# Designing a minibinder against a D-Ala-D-Ala carboxypeptidase family protein

How do you hold on to a surface made mostly of loops, where greasy side chains sit among charged and polar ones? That is the chemical problem posed by our target, a D-Ala-D-Ala carboxypeptidase family metallohydrolase from Pseudomonadota.

The target sequence: MMILRSEYARPHFRWDELRCRGCNGSCSYSVDGKPLANPTERSLDKLEALRVALGVPLHLNSASRCPLHNARVGGAPLSQHRATSTLQSTAFDIMLTKGIDKWELIRAAEEVGFGGIGVNYRSFVHVDDRGHKARW

We start from a 77-residue minibinder: QLSPGEQQKRLLERFEELGREDLFMEFQDELEEEYEALEAEYEARGGSEEDYKEMEKENEKLFERYAERMEEVLASQ

The predicted pose of the binder on its target:
């Protein structure tokens, strides 16, 4: 039976790990007293497919960011992490933990169809579901 | 020269120093609406990879105009 409990966005990802980390539910972008999480369904499907393809747990550094938090951390004005109640994010920063081979992660991210893949970071790989191919 | 993200962060910090984060957020909301309109325009053209690259350049110009408007508001405080 494939029924998801309400705390899960996808079988391997909880809503709590997708939330903006710029507040504790107190900013104007918060929803129901919780930090915002508003990724697109398609980006979540690709994230889940990536997790399944790799066969190991994925830990997220970042997913949705409200515009204030995105600005505060120096994110690009057009960052795919940005979200509001009406704007959906498409980006995830996947931590390079001990069980993850970076090149396997990149190859699997391309295979599941992420448009954006950023690899110029020491501790994570950025993936996003933008409408065109971007690599950096 | 500062990246757009660094520029945006600096602008936010300056509005925060004045206690006017609300003004930064008003500009951000307007900018988001303009981004959405521009994306819809380019999708209507066909949404090719070349269209999206051109849209990215136009989005950069849009941000620059908003940054200038924010600077003008900050200067008037």
């Amino acid at each position: 039976m494939m029924i998801l409990r309400s705390e899960y966005a996808r079988p391997h990802f909880r809503w709590d790990e997708l939330r903006c980390r710029g507040c504790n539910g107190s900013c104007s972008y918060s929803v129901d007293g919780k930090p915002l999480a508003n990724p697109t369904e398609r980006s979540l499907d690709k994230l889940e497919a990536l997790r399944v393809a790799l066969g190991v747990p994925l830990h997220l550094n970042s997913a949705s960011r409200c515009p204030l938090h995105n600005a505060r951390v120096g994110g690009a004005p057009l960052s795919q992490h940005r979200a509001t109640s009406t704007l959906q994010s498409t980006a995830f920063d996947i931590m390079l933990t001990k069980g993850i081979d970076k090149w396997e992660l990149i190859r699997a991210a391309e295979e599941v169809g992420f448009g954006g893949i950023g690899v110029n970071y020491r501790s994570f790989v950025h993936v996003d579901d933008r409408g065109h191919k971007a690599r950096w | 020269q500062l990246s757009p993200g660094e520029q945006q962060k600096r602008l936010l910090e300056r509005f925060e120093e004045l206690g006017r984060e609300d003004l930064f957020m008003e500009f951000q909301d307007e900018l988001e609406e303009e981004y959405e309109a521009l994306e819809a325009e380019y999708e209507a053209r066909g949404g090719s990879e070349e269209d999206y690259k051109e849209m990215e350049k136009e989005n950069e110009k849009l941000f620059e105009r908003y940054a200038e408007r924010m600077e003008e508001v900050l200067a008037s405080q």

Every structure and binding effect here is computed, with nothing measured at the bench.

On the target, a helix presents Leu68, Ala71 and Arg72, and the loop after it carries Gly74, Gly75, Pro77 and Leu78. Arg82, Leu87 and His132 lie in loops too. The binder meets them with three helices. A script chooses the mutations, and we compare each variant with the baseline, the best design up to that point.

## E32K and N59D

Glu32, on binder helix 2, forms a salt bridge with the target's Arg82 and rests against its Leu87. Asn59, on helix 3, touches target Leu78. Due to E32K and N59D, the predicted interaction is undermined, and we stay with the starting design.

No reliable bound structure emerges. Lysine would bring like charges together at Arg82, and aspartate would put a charge against a leucine, so either could be responsible.

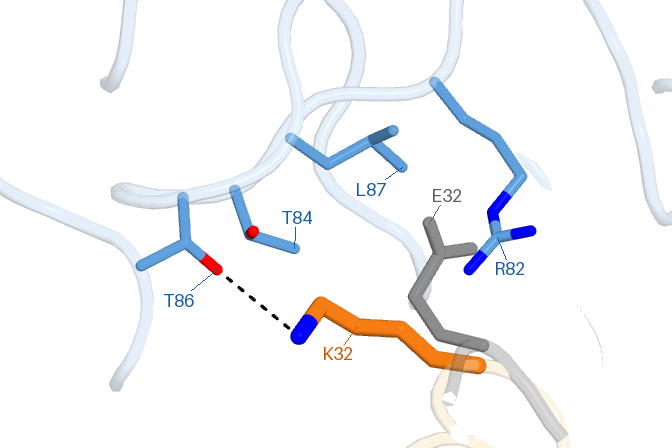
E32K near target Arg82, Thr84, Thr86 and Leu87, with the old side chain gray, the new one orange and target residues blue. Dashes in these pictures mark polar contacts in a single prediction; the text goes by what most predictions agree on, which may be fewer bonds.

## Q8T

Gln8, on binder helix 1, lies against the target's Ala71 and Pro77. What Q8T produces is weaker predicted binding, and the baseline stands.

Threonine keeps Ala71 but loses Pro77, although binder Tyr35 picks up that proline and binder Met25 reaches target Leu68. A short side chain that branches at its beta carbon probably fits this spot poorly.

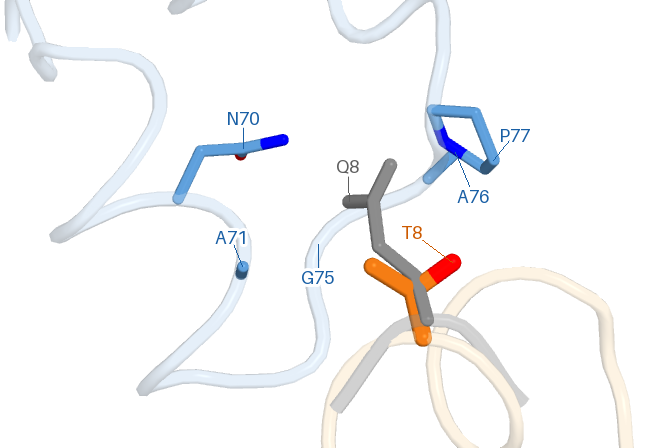
Q8T with target Asn70, Ala71, Gly75, Ala76 and Pro77.

## Q8I

Now the same glutamine, spanning target Ala71 and Pro77, becomes isoleucine. When you put Q8I into the binder, predicted affinity falls sharply, so we keep Gln8.

The placement of the binder becomes uncertain. Isoleucine shares threonine's beta branch, which suggests that bulk close to the backbone is unwelcome here, whether polar or greasy.

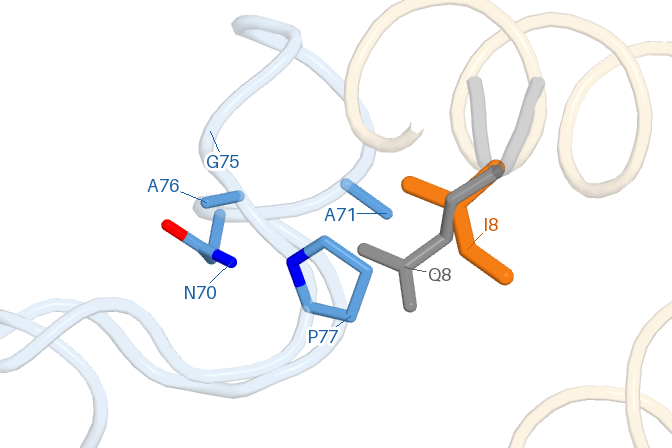
Q8I beside target Asn70, Ala71 and Gly75 through Pro77.

## N59M

Back on helix 3, the binder's polar Asn59 leans on target Leu78. At a glance, N59M seems binding-neutral in the prediction, and it is not adopted.

Methionine keeps that contact, and binder Glu56 gains a salt bridge to target Arg130. Pairing a nonpolar side chain with leucine is sensible chemistry, but it earns nothing evident here.

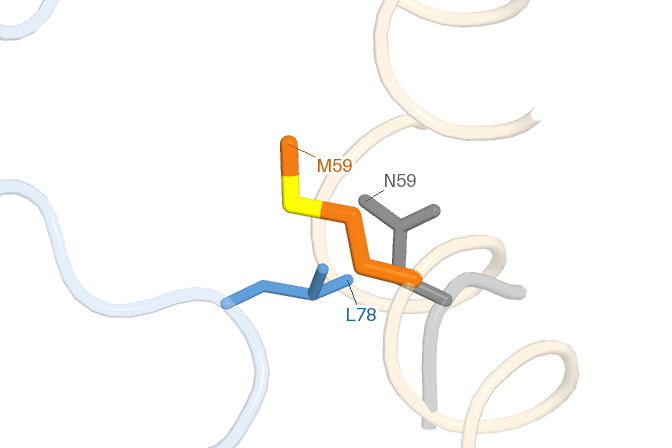
N59M next to target Leu78.

## E16A

Glu16, on binder helix 1, forms a salt bridge with target Arg72. Engineered into the baseline, E16A preserves predicted binding, and we carry on without it.

Alanine has no lasting contact with the target. Meanwhile the binder's Met25, Glu32 and Glu49 settle against target Leu68, Pro67 and His132, respectively. These may compensate, or the bridge may be worth little, as is common where water competes for both charges.

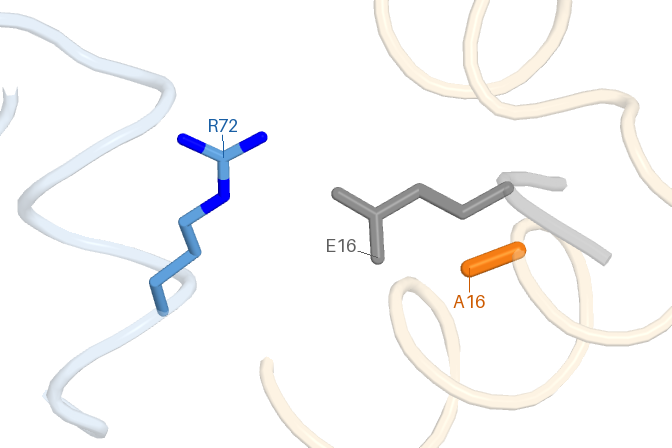
E16A and target Arg72.

## M25E

Met25, on binder helix 2, rests on the target's Tyr29. We evaluate M25E, which neither helps nor hurts predicted binding, and the baseline is unchanged.

Glutamate still touches Tyr29, reaches target Leu68 and hydrogen-bonds to target Ser28. Its carbon stem can apparently stand in for methionine while its tip finds a polar partner.

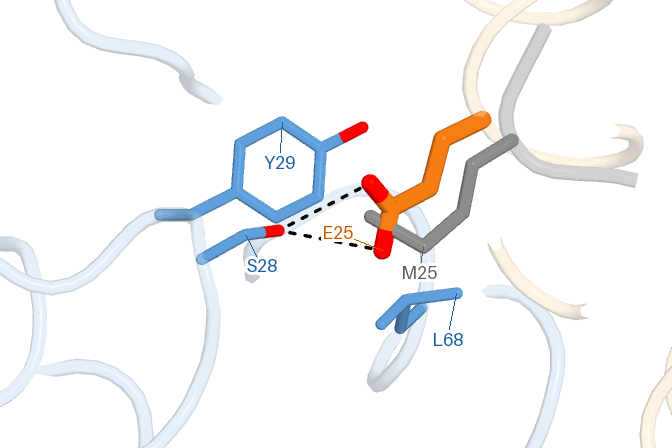
M25E with target Ser28, Tyr29 and Leu68.

## N59F

Here an aromatic ring replaces the binder's Asn59, the neighbor of target Leu78. With N59F, the modelled interaction is undisturbed, and asparagine stays.

Phenylalanine also sits against Leu78. There seems to be room for a larger side chain, but extra nonpolar surface alone is not enough.

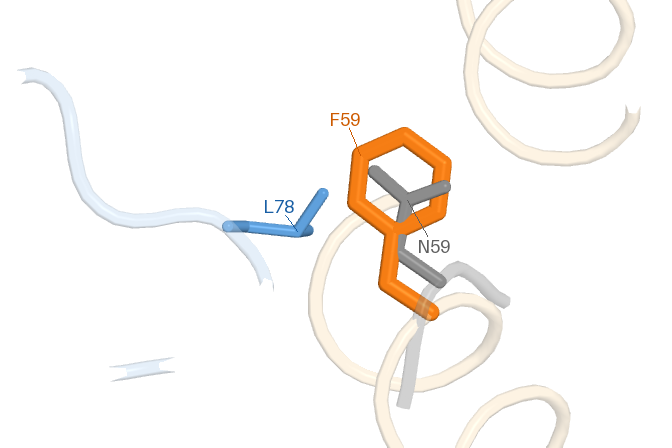
N59F against target Leu78.

## L12F and E56A

Leu12, on binder helix 1, nestles among target Leu68, Ala71 and Arg72. Glu56, on helix 3, hydrogen-bonds to target His132. What L12F and E56A produce is essentially unaltered predicted binding, so neither is kept.

Phenylalanine retains leucine's partners, alanine lets go of the target, and binder Met25 reaches Leu68. The hydrogen bond looks dispensable, though a gain at one position could hide a loss at the other.

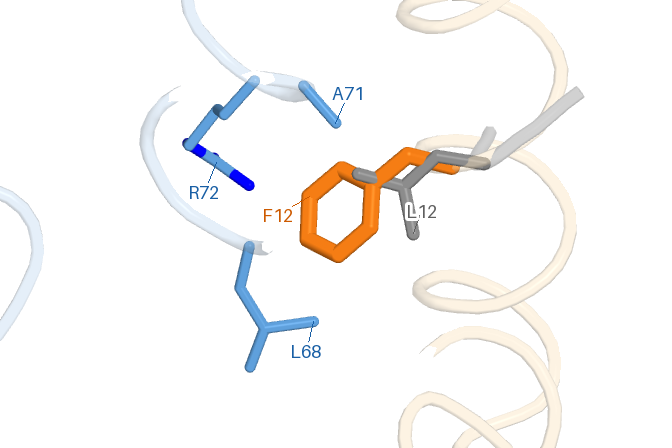
L12F among target Leu68, Ala71 and Arg72.

## E6V

Glu6, on binder helix 1, only grazes target Gly74. When you put E6V into the binder, predicted affinity holds, and we keep the baseline.

Valine is just as peripheral, and binder Met25 again picks up target Leu68. A position this far out probably has little say.

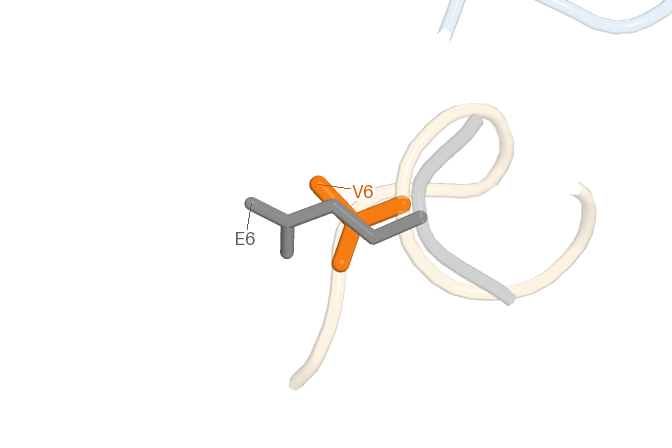
E6V, with no target residue near enough to be drawn.

## Q8Y and K9A

On binder helix 1, Gln8 touches target Ala71 and Pro77, while Lys9 lies along target Arg72 and Gly74. A quick look at Q8Y with K9A finds them binding-neutral in the model, and we leave them behind.

Tyrosine keeps Pro77 but gives up Ala71, and alanine merely brushes the target. Binder Gln28 gains a hydrogen bond to the Pro77 backbone, and binder Phe63 meets target Leu78. Tyrosine is large but has no beta branch, which supports our reading of position 8, although K9A could be making room.

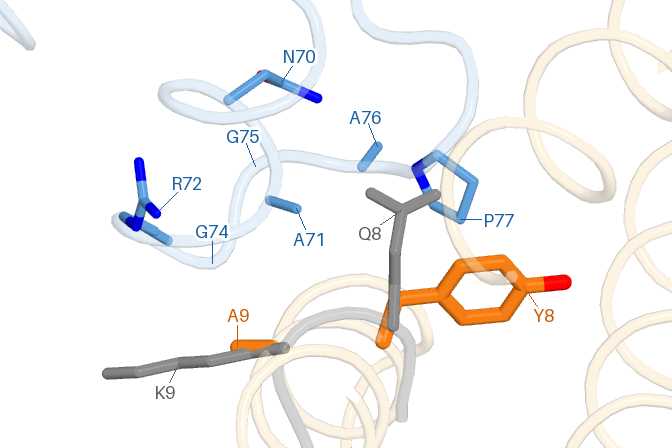
Q8Y and K9A with target Asn70 through Arg72 and Gly74 through Pro77.

## M25K and D29E

On binder helix 2, Met25 contacts target Tyr29, which the binder's Asp29 only skims. Engineered into the baseline, M25K and D29E preserve predicted binding, and we retain neither.

Lysine leaves the tyrosine and just grazes target Ser28, while the new glutamate remains marginal. Binder Glu56 pairs with target Arg130. Position 25 has now accepted either charge, suggesting that this edge asks for little.

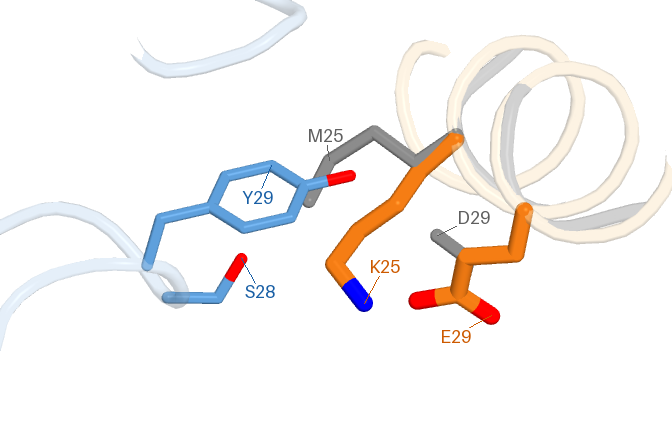
M25K and D29E near target Ser28 and Tyr29.

## E21V and N59L

Glu21, on binder helix 2, has no stable partner on the target, and Asn59, on helix 3, touches target Leu78. We evaluate E21V with N59L, and the pair helps predicted binding. This is our new baseline.

Valine lightly touches target Leu68. Leucine rests on Leu78, where binder Leu31 joins it, while the salt bridge from binder Glu32 to target Arg82 disappears. Better nonpolar packing around the target's leucines is a plausible cause. Since methionine and phenylalanine were neutral at 59, leucine's particular shape may matter, or the gain may come from E21V.

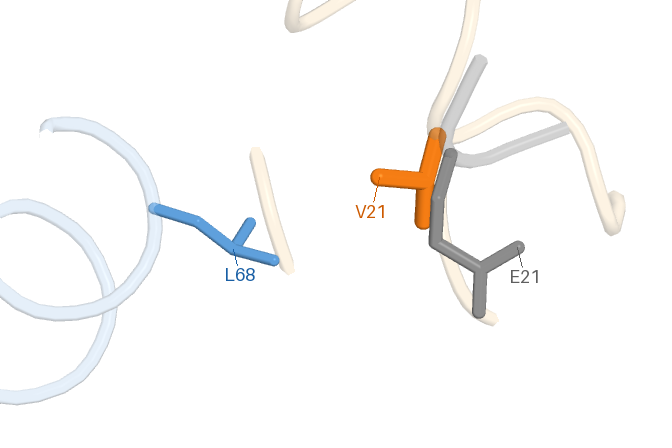
E21V beside target Leu68.

## L31N and Y35M

Leu31 and Tyr35, a turn apart on binder helix 2, both press on target Leu78. Due to L31N and Y35M, the computed interaction is undermined, so both are dropped.

Methionine still reaches Leu78, but asparagine loses touch with the target. Binder Asp29 gains a hydrogen bond to target Tyr29, and binder Glu32 meets target Thr84. Those evidently fall short of repaying what is probably thinner cover over Leu78, though we cannot divide the cost between the mutations.

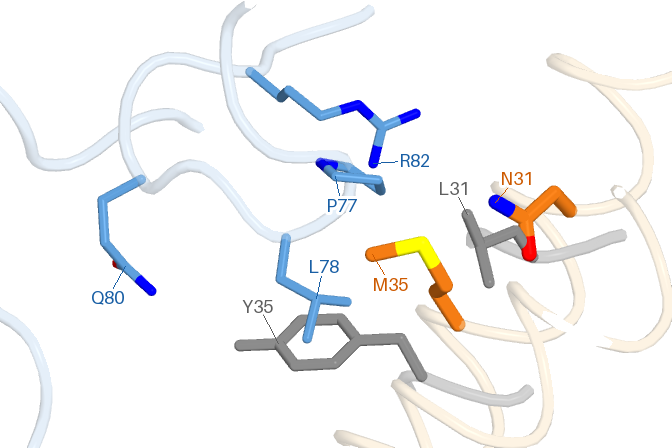
Y35M and L31N with target Pro77, Leu78, Gln80 and Arg82.

## G5L and E49L

Gly5, on binder helix 1, skims the target loop from Gly74 to Pro77. Glu49, on helix 3, hydrogen-bonds to the backbone of target Lys133. What G5L and E49L produce is much weaker predicted binding, and the baseline stands.

There is no dependable complex to inspect. Glycine may let the helix approach the loop more closely than leucine could, but the removal of glutamate's hydrogen bond may contribute too.

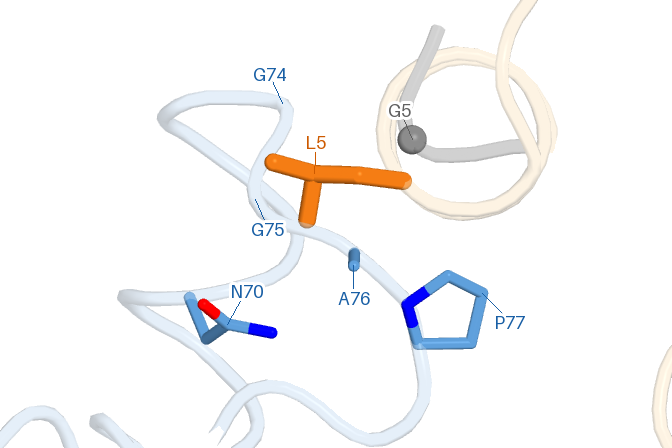
G5L laid onto the baseline's pose, with target Asn70 and Gly74 through Pro77.

## G5Y and Q8V

We stay with the binder's Gly5, beside that target loop, and Gln8, against target Ala71 and Pro77. When you put G5Y and Q8V into the binder, predicted affinity falls steeply, and neither goes forward.

Again the binder finds no convincing placement. Tyrosine likely crowds the loop, and valine brings another beta branch to position 8. Both suspicions fit earlier variants, but neither is isolated here.

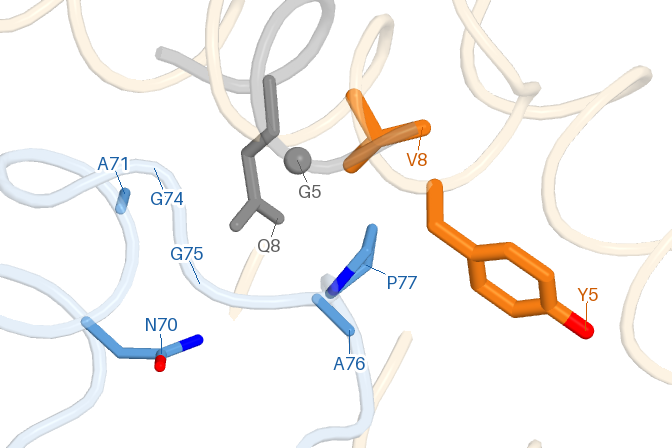
G5Y and Q8V overlaid on the baseline's pose, with target Asn70, Ala71 and Gly74 through Pro77.

## F63W and E68K

On binder helix 3, Phe63 lies against target Pro77, while Glu68 makes no lasting contact. On a quick pass, F63W with E68K seems to help predicted binding, and the baseline takes both.

Tryptophan stays on the proline, and lysine remains off the interface. Binder Gln8 gains a hydrogen bond to the target's Gly75 backbone, binder Tyr35 gains one to target Gln80, and binder Phe24 reaches target Leu68. Proline packs well against aromatic faces, so the broader ring may help, but an indirect effect of E68K remains possible.

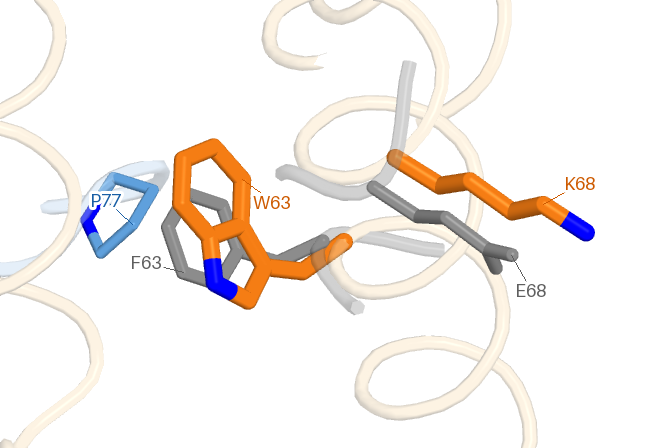
F63W and E68K, with target Pro77.

## E36L

Glu36, on binder helix 2, just brushes target Leu87. Engineered into the baseline, E36L tightens predicted binding, and we keep it.

Leucine's own contact is equally light. Elsewhere, binder Gln28 forms hydrogen bonds with target Arg82, including through backbone, and binder Glu32 bonds to target Thr84, while binder Tyr35 loses its bond to Gln80. Removing a charge beside Leu87 may let helix 2 settle differently, but direct contact does not explain the gain.

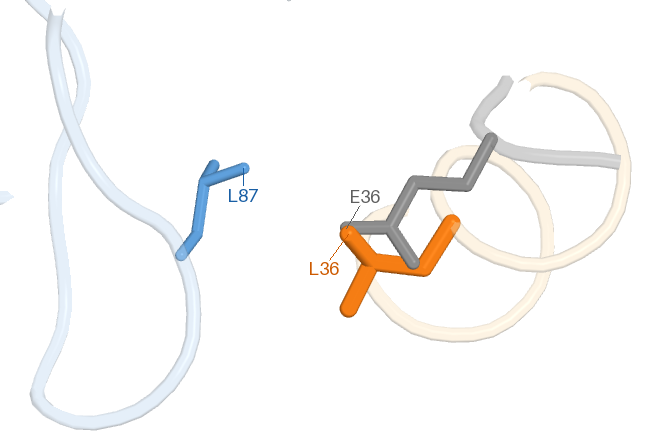
E36L near target Leu87.

## The resulting design

The best design carries E21V, E36L, N59L, F63W and E68K. Its modelled interface is confident, and its predicted binding is far better than the start's.

Its sequence: QLSPGEQQKRLLERFEELGRVDLFMEFQDELEEEYLALEAEYEARGGSEEDYKEMEKELEKLWERYAKRMEEVLASQ

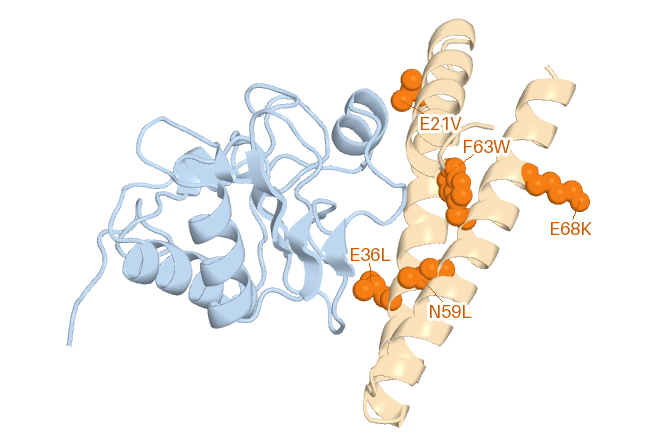
The final complex, target pale blue and binder pale orange, with side chains that differ from the start as orange spheres.

## What this target wants

The predictions favor nonpolar cover over the target's Pro77 and Leu78. The binder supplies Pro4 and the aromatic Trp63 for the proline, and Leu31, Tyr35 and Leu59 for the leucine. Against the target's helix, they favor hydrophobic residues at binder positions 12, 21 and 24, and beside target Leu87, leucine over glutamate at 36. Much of this rests on paired mutations or on contacts alone.

Polar side chains complete the modelled fit: binder Gln8 bonds to the target's Gly75 backbone, Gln28 to its Arg82, and Glu32 to its Thr84 and Thr86. Binder positions 6, 16 and 25, and perhaps 56, look forgiving.

The clearest predicted liability is beta branching at binder position 8. With less certainty, the predictions also argue against bulk in place of Gly5, against thinning the cover over target Leu78, and against combining lysine at 32 with aspartate at 59.